# Tuning a minibinder against a SnoaL-like protein

Our starting design is a 70-residue, four-helix minibinder, and its target is a SnoaL-like domain-containing protein from Actinomycetota. Every structure here is computed, and every gain or loss in binding is an estimate rather than a measurement.

Target sequence: MSRENVEIVRRIYAAWVAGSPVESDLLDSEIEWVNPEDAVETGVRRGRGAFASVAESLGDTFGDLRVDFERFIDVGDRVVVIGTMRGHGRGSGIEIERRQGYVWTIRDGRAVRFEWFSDPGAALEAAGLDRDR

Starting binder: MKKVDEEEKQNILFQAIDYVSNSETFKEKYGDKLDKDKAEEIVVEALKRYKEEDSSKKEIVKETVDEILN

Structure prediction before any mutation:
Amino acid sequence: MSRENVEIVRRIYAAWVAGSPVESDLLDSEIEWVNPEDAVETGVRRGRGAFASVAESLGDTFGDLRVDFERFIDVGDRVVVIGTMRGHGRGSGIEIERRQGYVWTIRDGRAVRFEWFSDPGAALEAAGLDRDR
Amino acid sequence: MKKVDEEEKQNILFQAIDYVSNSETFKEKYGDKLDKDKAEEIVVEALKRYKEEDSSKKEIVKETVDEILN
Repeated sequence: MSRENVEIVRRIYAAWVAGSPVESDLLDSEIEWVNPEDAVETGVRRGRGAFASVAESLGDTFGDLRVDFERFIDVGDRVVVIGTMRGHGRGSGIEIERRQGYVWTIRDGRAVRFEWFSDPGAALEAAGLDRDR
Repeated sequence: MKKVDEEEKQNILFQAIDYVSNSETFKEKYGDKLDKDKAEEIVVEALKRYKEEDSSKKEIVKETVDEILN
């Protein structure tokens, strides 16, 4: 029970992996999707629409495009997630393997903010933790 | 052609994937034009151009999308 926020985040990812809609009571109606400054399209999107069916996107292009989760860290009202995105381009043979970090902000049992980082250390720092080595 | 290590290679590949799958600007302009073959072509071409050109990752991804889907 000390990890209720972690369980909320796990349920969101489980829906994404299954290609299913996220339960609407897990996402605040004004939830923010935050892209980092180094993203091709940087900035903040608001509303649940940014979270609809993410897992249906390019997964079929790269075979089994997925995220393998390494850590879930409960830090007050936030959860830091460290994972590795993996995928395989069937036509090209290109392999995707990239370790990334994410920060979820949870309020009143609902996700209110999602941030992704191309550097896992940046996600840890954003949540007030020391970088891993 | 410049040297691109594995970390930088993975960064450009991910940036291309993120743009075509999650960008609202992309969806507004190209939403109905993307298919599986085009998505993979964009990702592969973005890496190739990044190795050949001195442009930023953002410029490379956007230009590659425009040329393949325009």

The binder's first helix lies across the target's strands, with Phe14 and Ile17 against a patch that includes target Phe62, Met85, Ile96 and Trp116. Helix 2 meets target Glu41, helix 3 reaches the loop around target Ser92, and helix 4 rests on target residues 37–40. Each step mutates the current lead, which begins as this design.

## Step 1: Q10R + N22V

Would you expect Q10R + N22V to loosen the binder's hold? Yes, predicted binding drops sharply, and no reliable pose emerges. Binder Gln10 had hydrogen-bonded to the backbone of target Glu95 and Glu97, and binder Asn22 to target Arg45. Arginine may be unwelcome beside target Arg98, but the two mutations can't be separated.

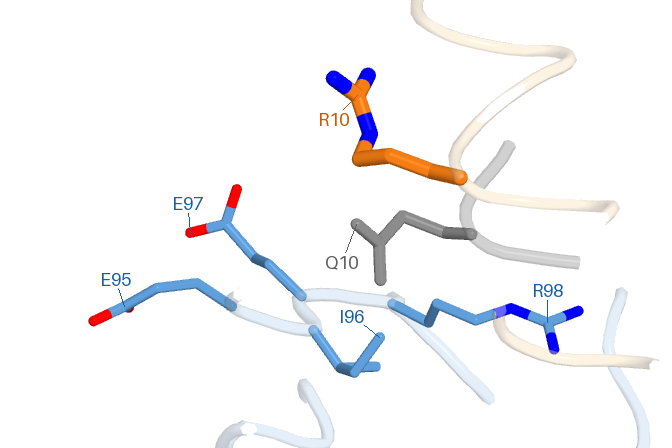
Q10R near target Glu95, Ile96, Glu97 and Arg98, with the old side chain gray, the new one orange and the target blue. In every panel, a dashed line is a polar contact in that particular model; a bond that most other predictions lack is treated as absent in the text.

## Step 2: S23W + E24D

How should S23W + E24D compare with the current lead? Binding is likely impaired, and the binder's placement becomes uncertain. Binder Ser23 and Glu24 both made hydrogen bonds with target Glu41. Tryptophan removes serine's hydroxyl and adds considerable bulk, which may not suit this polar spot.

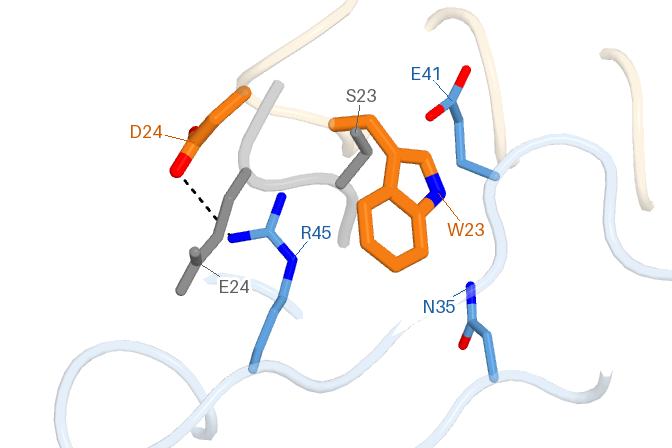
S23W and E24D beside target Asn35, Glu41 and Arg45.

## Step 3: F14N + S21Y

Does F14N + S21Y retain less affinity? Yes, far less is predicted, with no convincing docked structure. Binder Phe14 lay against target Met85, Arg98, Gln100 and Trp116, a surface that small, polar asparagine probably can't cover. Tyrosine also adds bulk where binder Ser21 only grazed target Ser57.

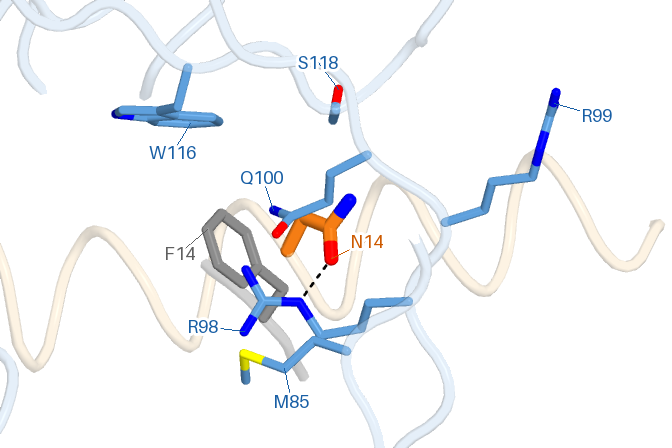
F14N among target Met85, Arg98, Gln100 and Trp116.

## Step 4: I17F + N22T

Will I17F + N22T weaken the grip? No, the modelled grip tightens, and this variant becomes the current lead. Binder Ile17 touched target Phe62 and Ile96; phenylalanine keeps both and adds Thr61, Gly89 and Ile94. Binder Thr22 preserves the backbone hydrogen bond to target Arg45 and now nestles against target Val54 and Leu58. Both mutations seem to fill out nonpolar packing, though their individual shares are unknown.

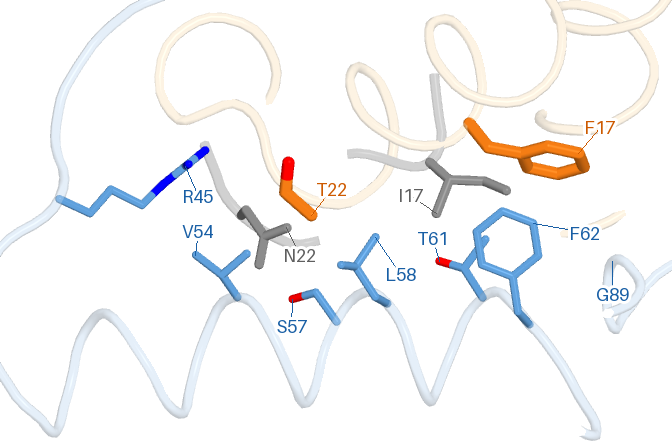
I17F and N22T with target Arg45, Val54, Leu58, Thr61, Phe62 and Gly89.

## Step 5: Q15A + D18S

What binding should we expect from Q15A + D18S? Probably weaker than the current lead's. Binder Gln15 rested on target Trp116, whereas alanine just brushes target Val40. Binder Ser18 gives up aspartate's faint contacts, and binder Glu40 loses a hydrogen bond to target Ser92. Any of these losses could contribute.

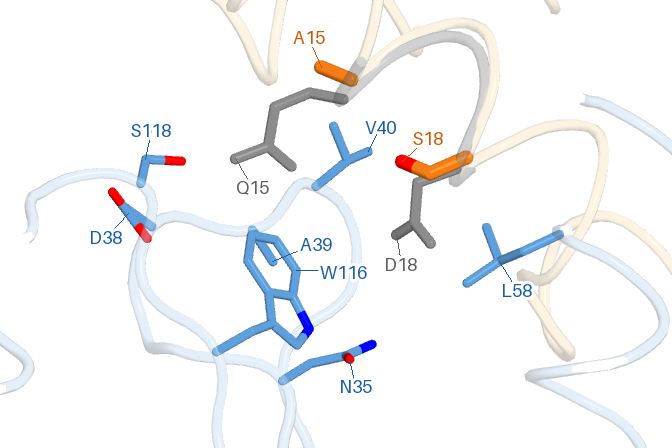
Q15A and D18S near target Asn35, Val40, Leu58 and Trp116.

## Step 6: N11E + E24Q

Is affinity lower with N11E + E24Q? Yes, the prediction falls. Binder Glu11 turns asparagine's hydrogen bond with target Arg98 into a salt bridge and also bonds to target Ser118. But it sits close to target Asp38, and repulsion may offset those gains. Binder Gln24 keeps the backbone bond to target Glu41.

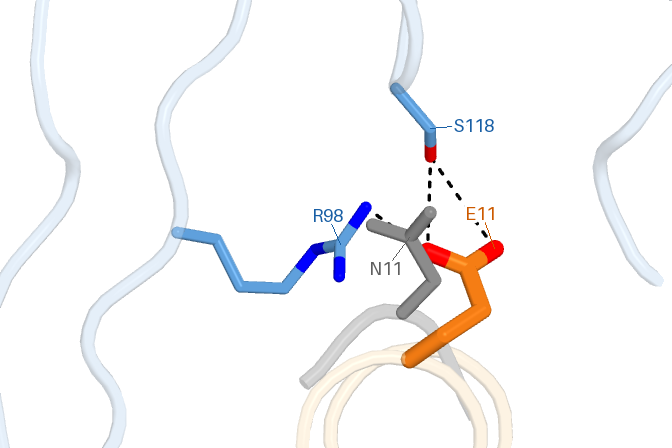
N11E beside target Arg98 and Ser118.

## Step 7: N11Y + K33L

Should N11Y + K33L loosen the hold? Yes, and greatly, by the computed estimate. Tyrosine trades binder Asn11's hydrogen bond with target Arg98 for one to the backbone of target Asp38, while binder Phe17 and Glu40 both slip off target Ile94. That lost packing may matter. Binder position 33 has no lasting target contact either way.

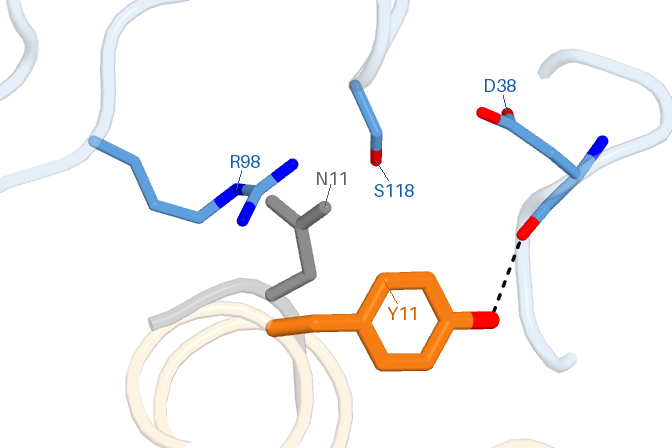
N11Y with target Asp38, Arg98 and Ser118.

## Step 8: Q10Y + E40M

Where does Q10Y + E40M stand against the current lead? Predicted binding is much poorer, and no pose can be trusted. Binder Gln10 bonded to the backbone of target Glu97, and binder Glu40 to target Ser92. Methionine can't replace a carboxylate's hydrogen bonds, and tyrosine may fit the strand poorly.

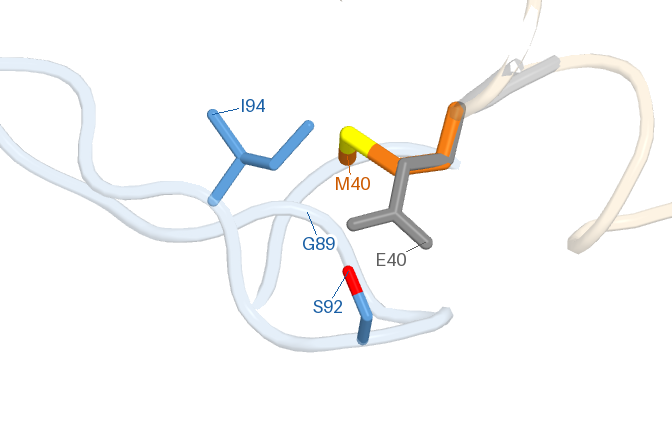
E40M, overlaid on the earlier pose, near target Gly89, Ser92 and Ile94.

## Step 9: E24Q + V43I

Does E24Q + V43I give up affinity? Yes, a great deal in the model. Binder position 24 loses its backbone bond to target Glu41, and position 43 its slight touch on target Ile94. Binder Phe17 also leaves Ile94. Gln24 kept its bond in step 6, so these contacts don't fully explain so large a drop.

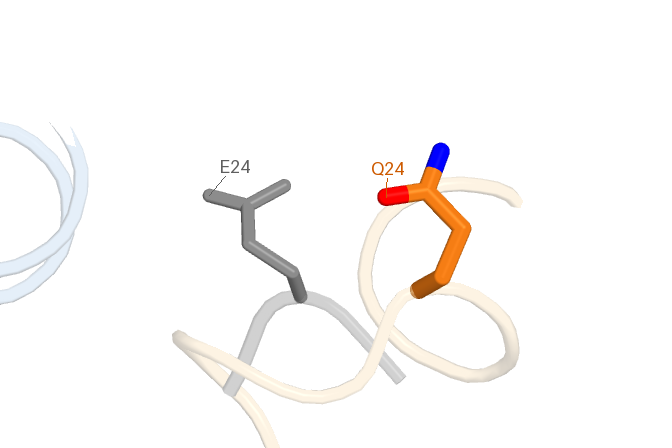
E24Q with the old binder overlaid on the new pose, and no target residue close enough to draw.

## Step 10: D18E + E40D

Would D18E + E40D slacken the interaction? Yes, it is predicted to weaken. The longer binder Glu18 reaches target Asn35 and Trp116, and binder Asp40 bonds to target Gly91 and Ser92. However, Asp40 no longer touches target Ile94, and binder Asn11 and Thr25 lose hydrogen bonds to target Arg98 and Glu41. The new contacts apparently don't compensate.

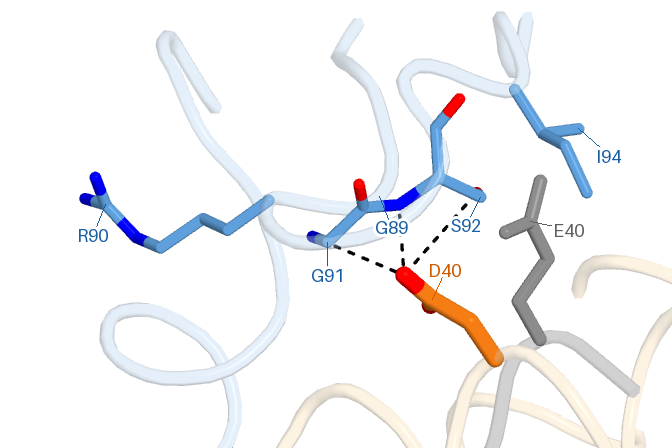
E40D beside target Gly89, Arg90, Gly91, Ser92 and Ile94.

## Step 11: S21A + E40Y

What is the outlook for S21A + E40Y? Binding is likely reduced. Binder Tyr40 still lies against target Ser92 and Ile94 but lacks glutamate's hydrogen bond. Binder Ala21 loses serine's bond to target Thr61, gaining a backbone bond to target Ser57. Packing alone seems a poor substitute for these polar side chains.

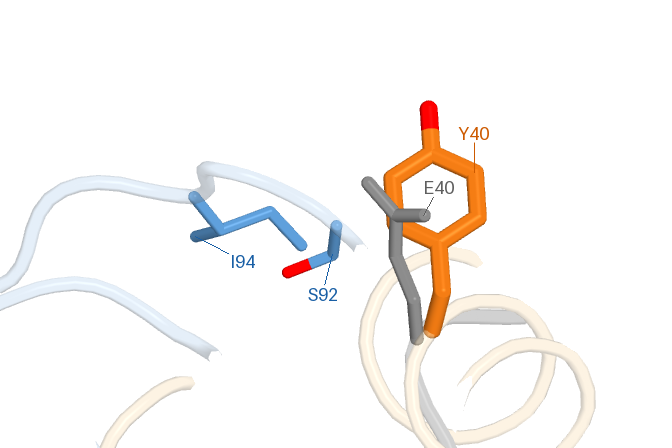
E40Y against target Ser92 and Ile94.

## Step 12: Q15A + V44A

Does Q15A + V44A hold less affinity? No, it is predicted to hold more, and becomes the current lead. Binder Ala15 again gives up target Trp116, and position 44 only skims target Ile94 before and after. Elsewhere, binder Ser21 loses its bond to target Thr61, but binder Asp37 and Glu40 gain bonds to the backbone of target Ser92 and Ile94.

Perhaps the smaller Ala44 lets helix 3 settle against this loop. Q15A was also in step 5, so its partner mutation appears to matter.

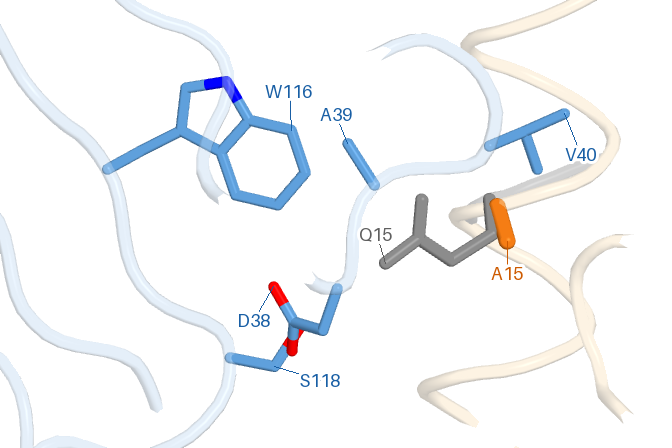
Q15A near target Asp38, Val40 and Trp116.

## Step 13: Q10N + T25Y

Do you expect Q10N + T25Y to loosen things? Yes, the computed hold is far looser. Binder Asn10 still bonds to target Glu97 but, being shorter than glutamine, loses target Ile96 and Arg98. Binder Tyr25 meets target Glu41 through its backbone, without threonine's side-chain bond. Both sites seem to lose some fit.

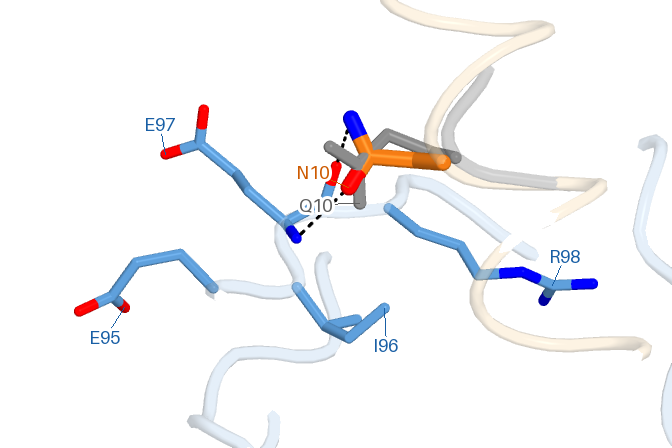
Q10N along target Glu95, Ile96, Glu97 and Arg98.

## Step 14: S23M + K62S

How is S23M + K62S expected to fare? Much worse, with no dependable binding pose. Methionine can't make binder Ser23's hydroxyl bond to target Glu41, and serine is probably too short to cover target Val40 as binder Lys62 did.

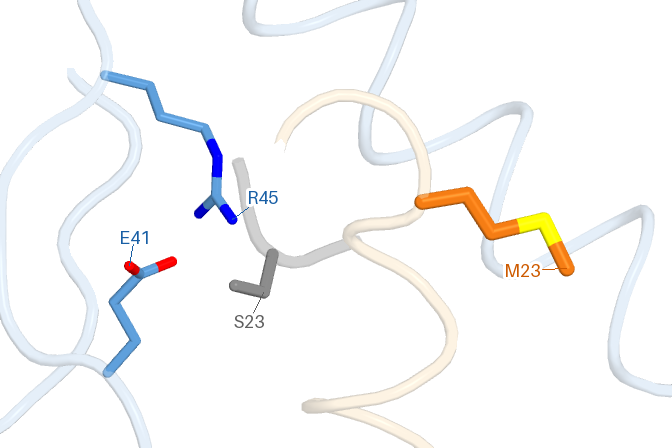
S23M, overlaid on the earlier pose, near target Glu41 and Arg45.

## Step 15: T22E + V61W

Is less affinity left after T22E + V61W? Yes, far less is expected, and the docking is unresolved. Binder Thr22 bonded to target Arg45 while touching Val54 and Leu58, nonpolar neighbors that may disfavor a charge. Tryptophan could also crowd target Val40, where binder Val61 sat.

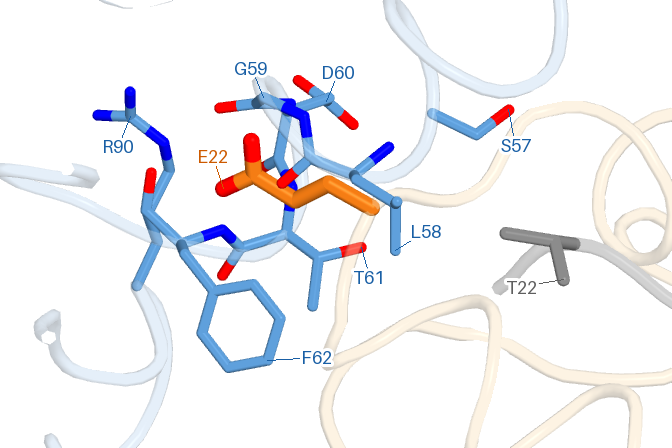
T22E, overlaid on the earlier pose, near target Ser57, Leu58, Asp60 and Thr61.

## Step 16: K27T + E40F

Will K27T + E40F relax the binder's grip? Yes, severely, according to the prediction. Binder Glu40 bonded to the target backbone from Arg90 through Ile94, while phenylalanine merely leans on Ser92. That lost network is the likelier cause, since binder Lys27 had only fleeting contacts with target Ser53 and Ser57.

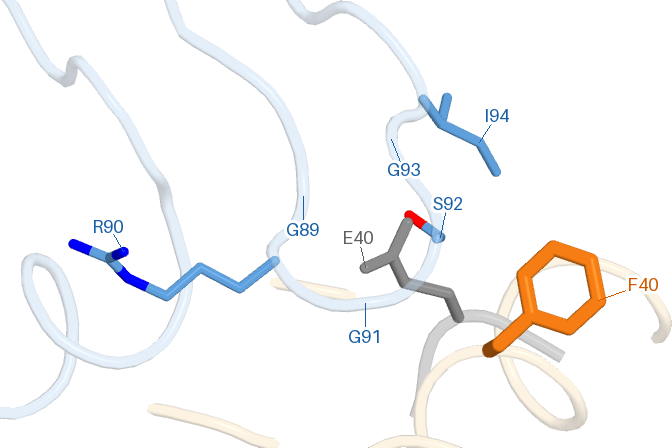
E40F beside the target segment from Gly89 to Ile94.

## Step 17: Q10Y + K58N

How does Q10Y + K58N rate against the current lead? Binding is likely much impaired, and the pose is uncertain, as with Q10Y in step 8. Besides replacing binder Gln10 on the strand, this removes binder Lys58, whose length and positive charge plausibly suit target Glu37 and Asp38.

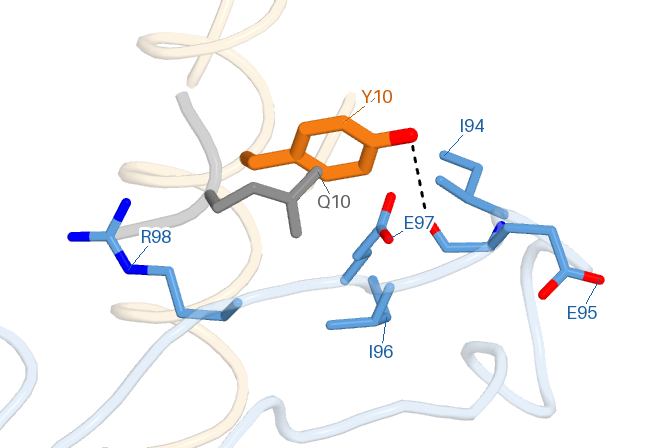
Q10Y near target Ile94, Ile96, Glu97 and Arg98.

## Step 18: Q10I + E40P

Does Q10I + E40P keep less affinity? Yes, modelled affinity declines. Binder Ile10 still touches target Ile96 and Arg98 but can't bond to Glu97. Binder Pro40, a poor helix residue, leaves the Ser92 loop for target Asp60 and Thr61. The whole binder shifts, pulling its Phe17 off target Gly89, Ile94 and Ile96.

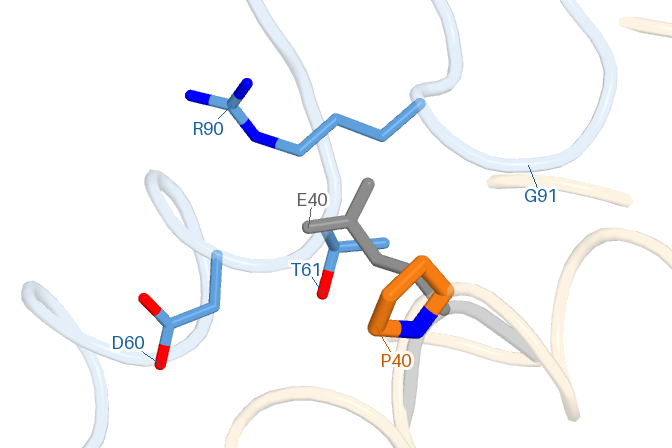
E40P near target Asp60, Thr61, Arg90 and Gly91, with the old binder overlaid on the new pose.

## Step 19: L13A + K58Y

Might L13A + K58Y loosen the hold? Yes, the predicted loss is large. Alanine hardly reaches target Ile94, which binder Leu13 covered. Binder Tyr58 exchanges lysine's backbone bond at target Glu37 for one at Asp38 and moves onto target Val40. Binder Gln10 also loses its packing on the strand, suggesting that helix 1 is less well seated.

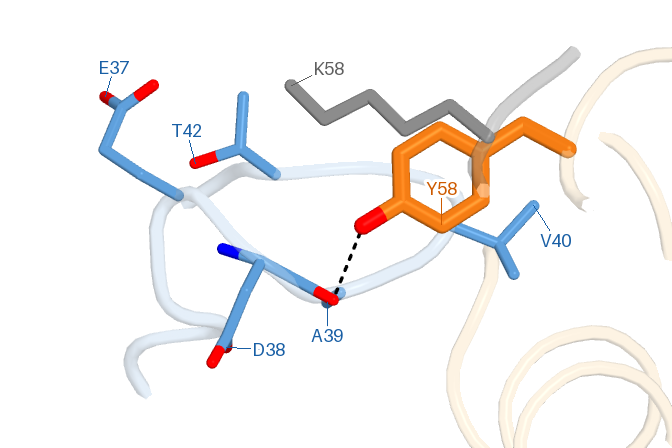
K58Y with target Glu37, Asp38, Ala39 and Val40.

## The resulting design

The best design comes from step 12 and carries Q15A + I17F + N22T + V44A. It is predicted to bind far better than the start, with a confidently modelled interface.

Final binder: MKKVDEEEKQNILFAAFDYVSTSETFKEKYGDKLDKDKAEEIVAEALKRYKEEDSSKKEIVKETVDEILN

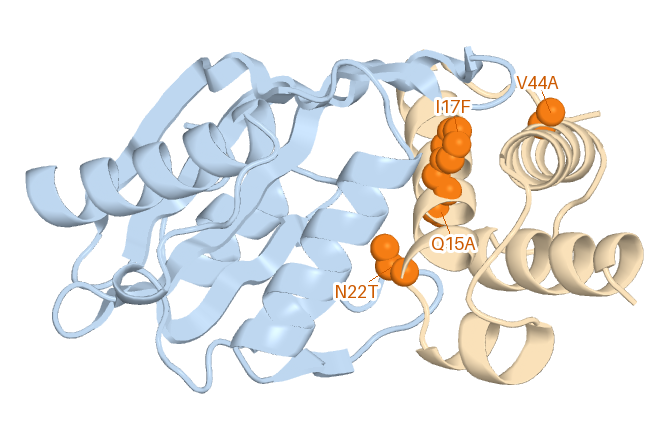
The final complex, with the target pale blue, the binder pale orange and the mutated side chains as orange spheres.

## What this target wants

Because the mutations came in pairs, these preferences are inferences. The predictions favor a nonpolar center on binder helix 1: Leu13, Phe14 and Phe17, covering target Phe62, Met85, Ile94, Ile96 and Trp116. Beside it, binder Thr22 combines packing with hydrogen bonds to target Arg45.

Around that center, they favor polar side chains with the right reach. Binder Gln10 and Asn11 serve target Glu97 and Arg98, binder Ser23 and Thr25 meet target Glu41, and binder Lys58 lies along target Glu37 and Asp38. Binder Glu40 bonds throughout the target's Ser92 loop, and no variant replacing it improved predicted binding. Alanines at binder positions 15 and 44 are favored together.

The predictions argue against shrinking the nonpolar center, swapping the surrounding hydrogen bonds for bulky side chains, or bringing negative charge near target Asp38.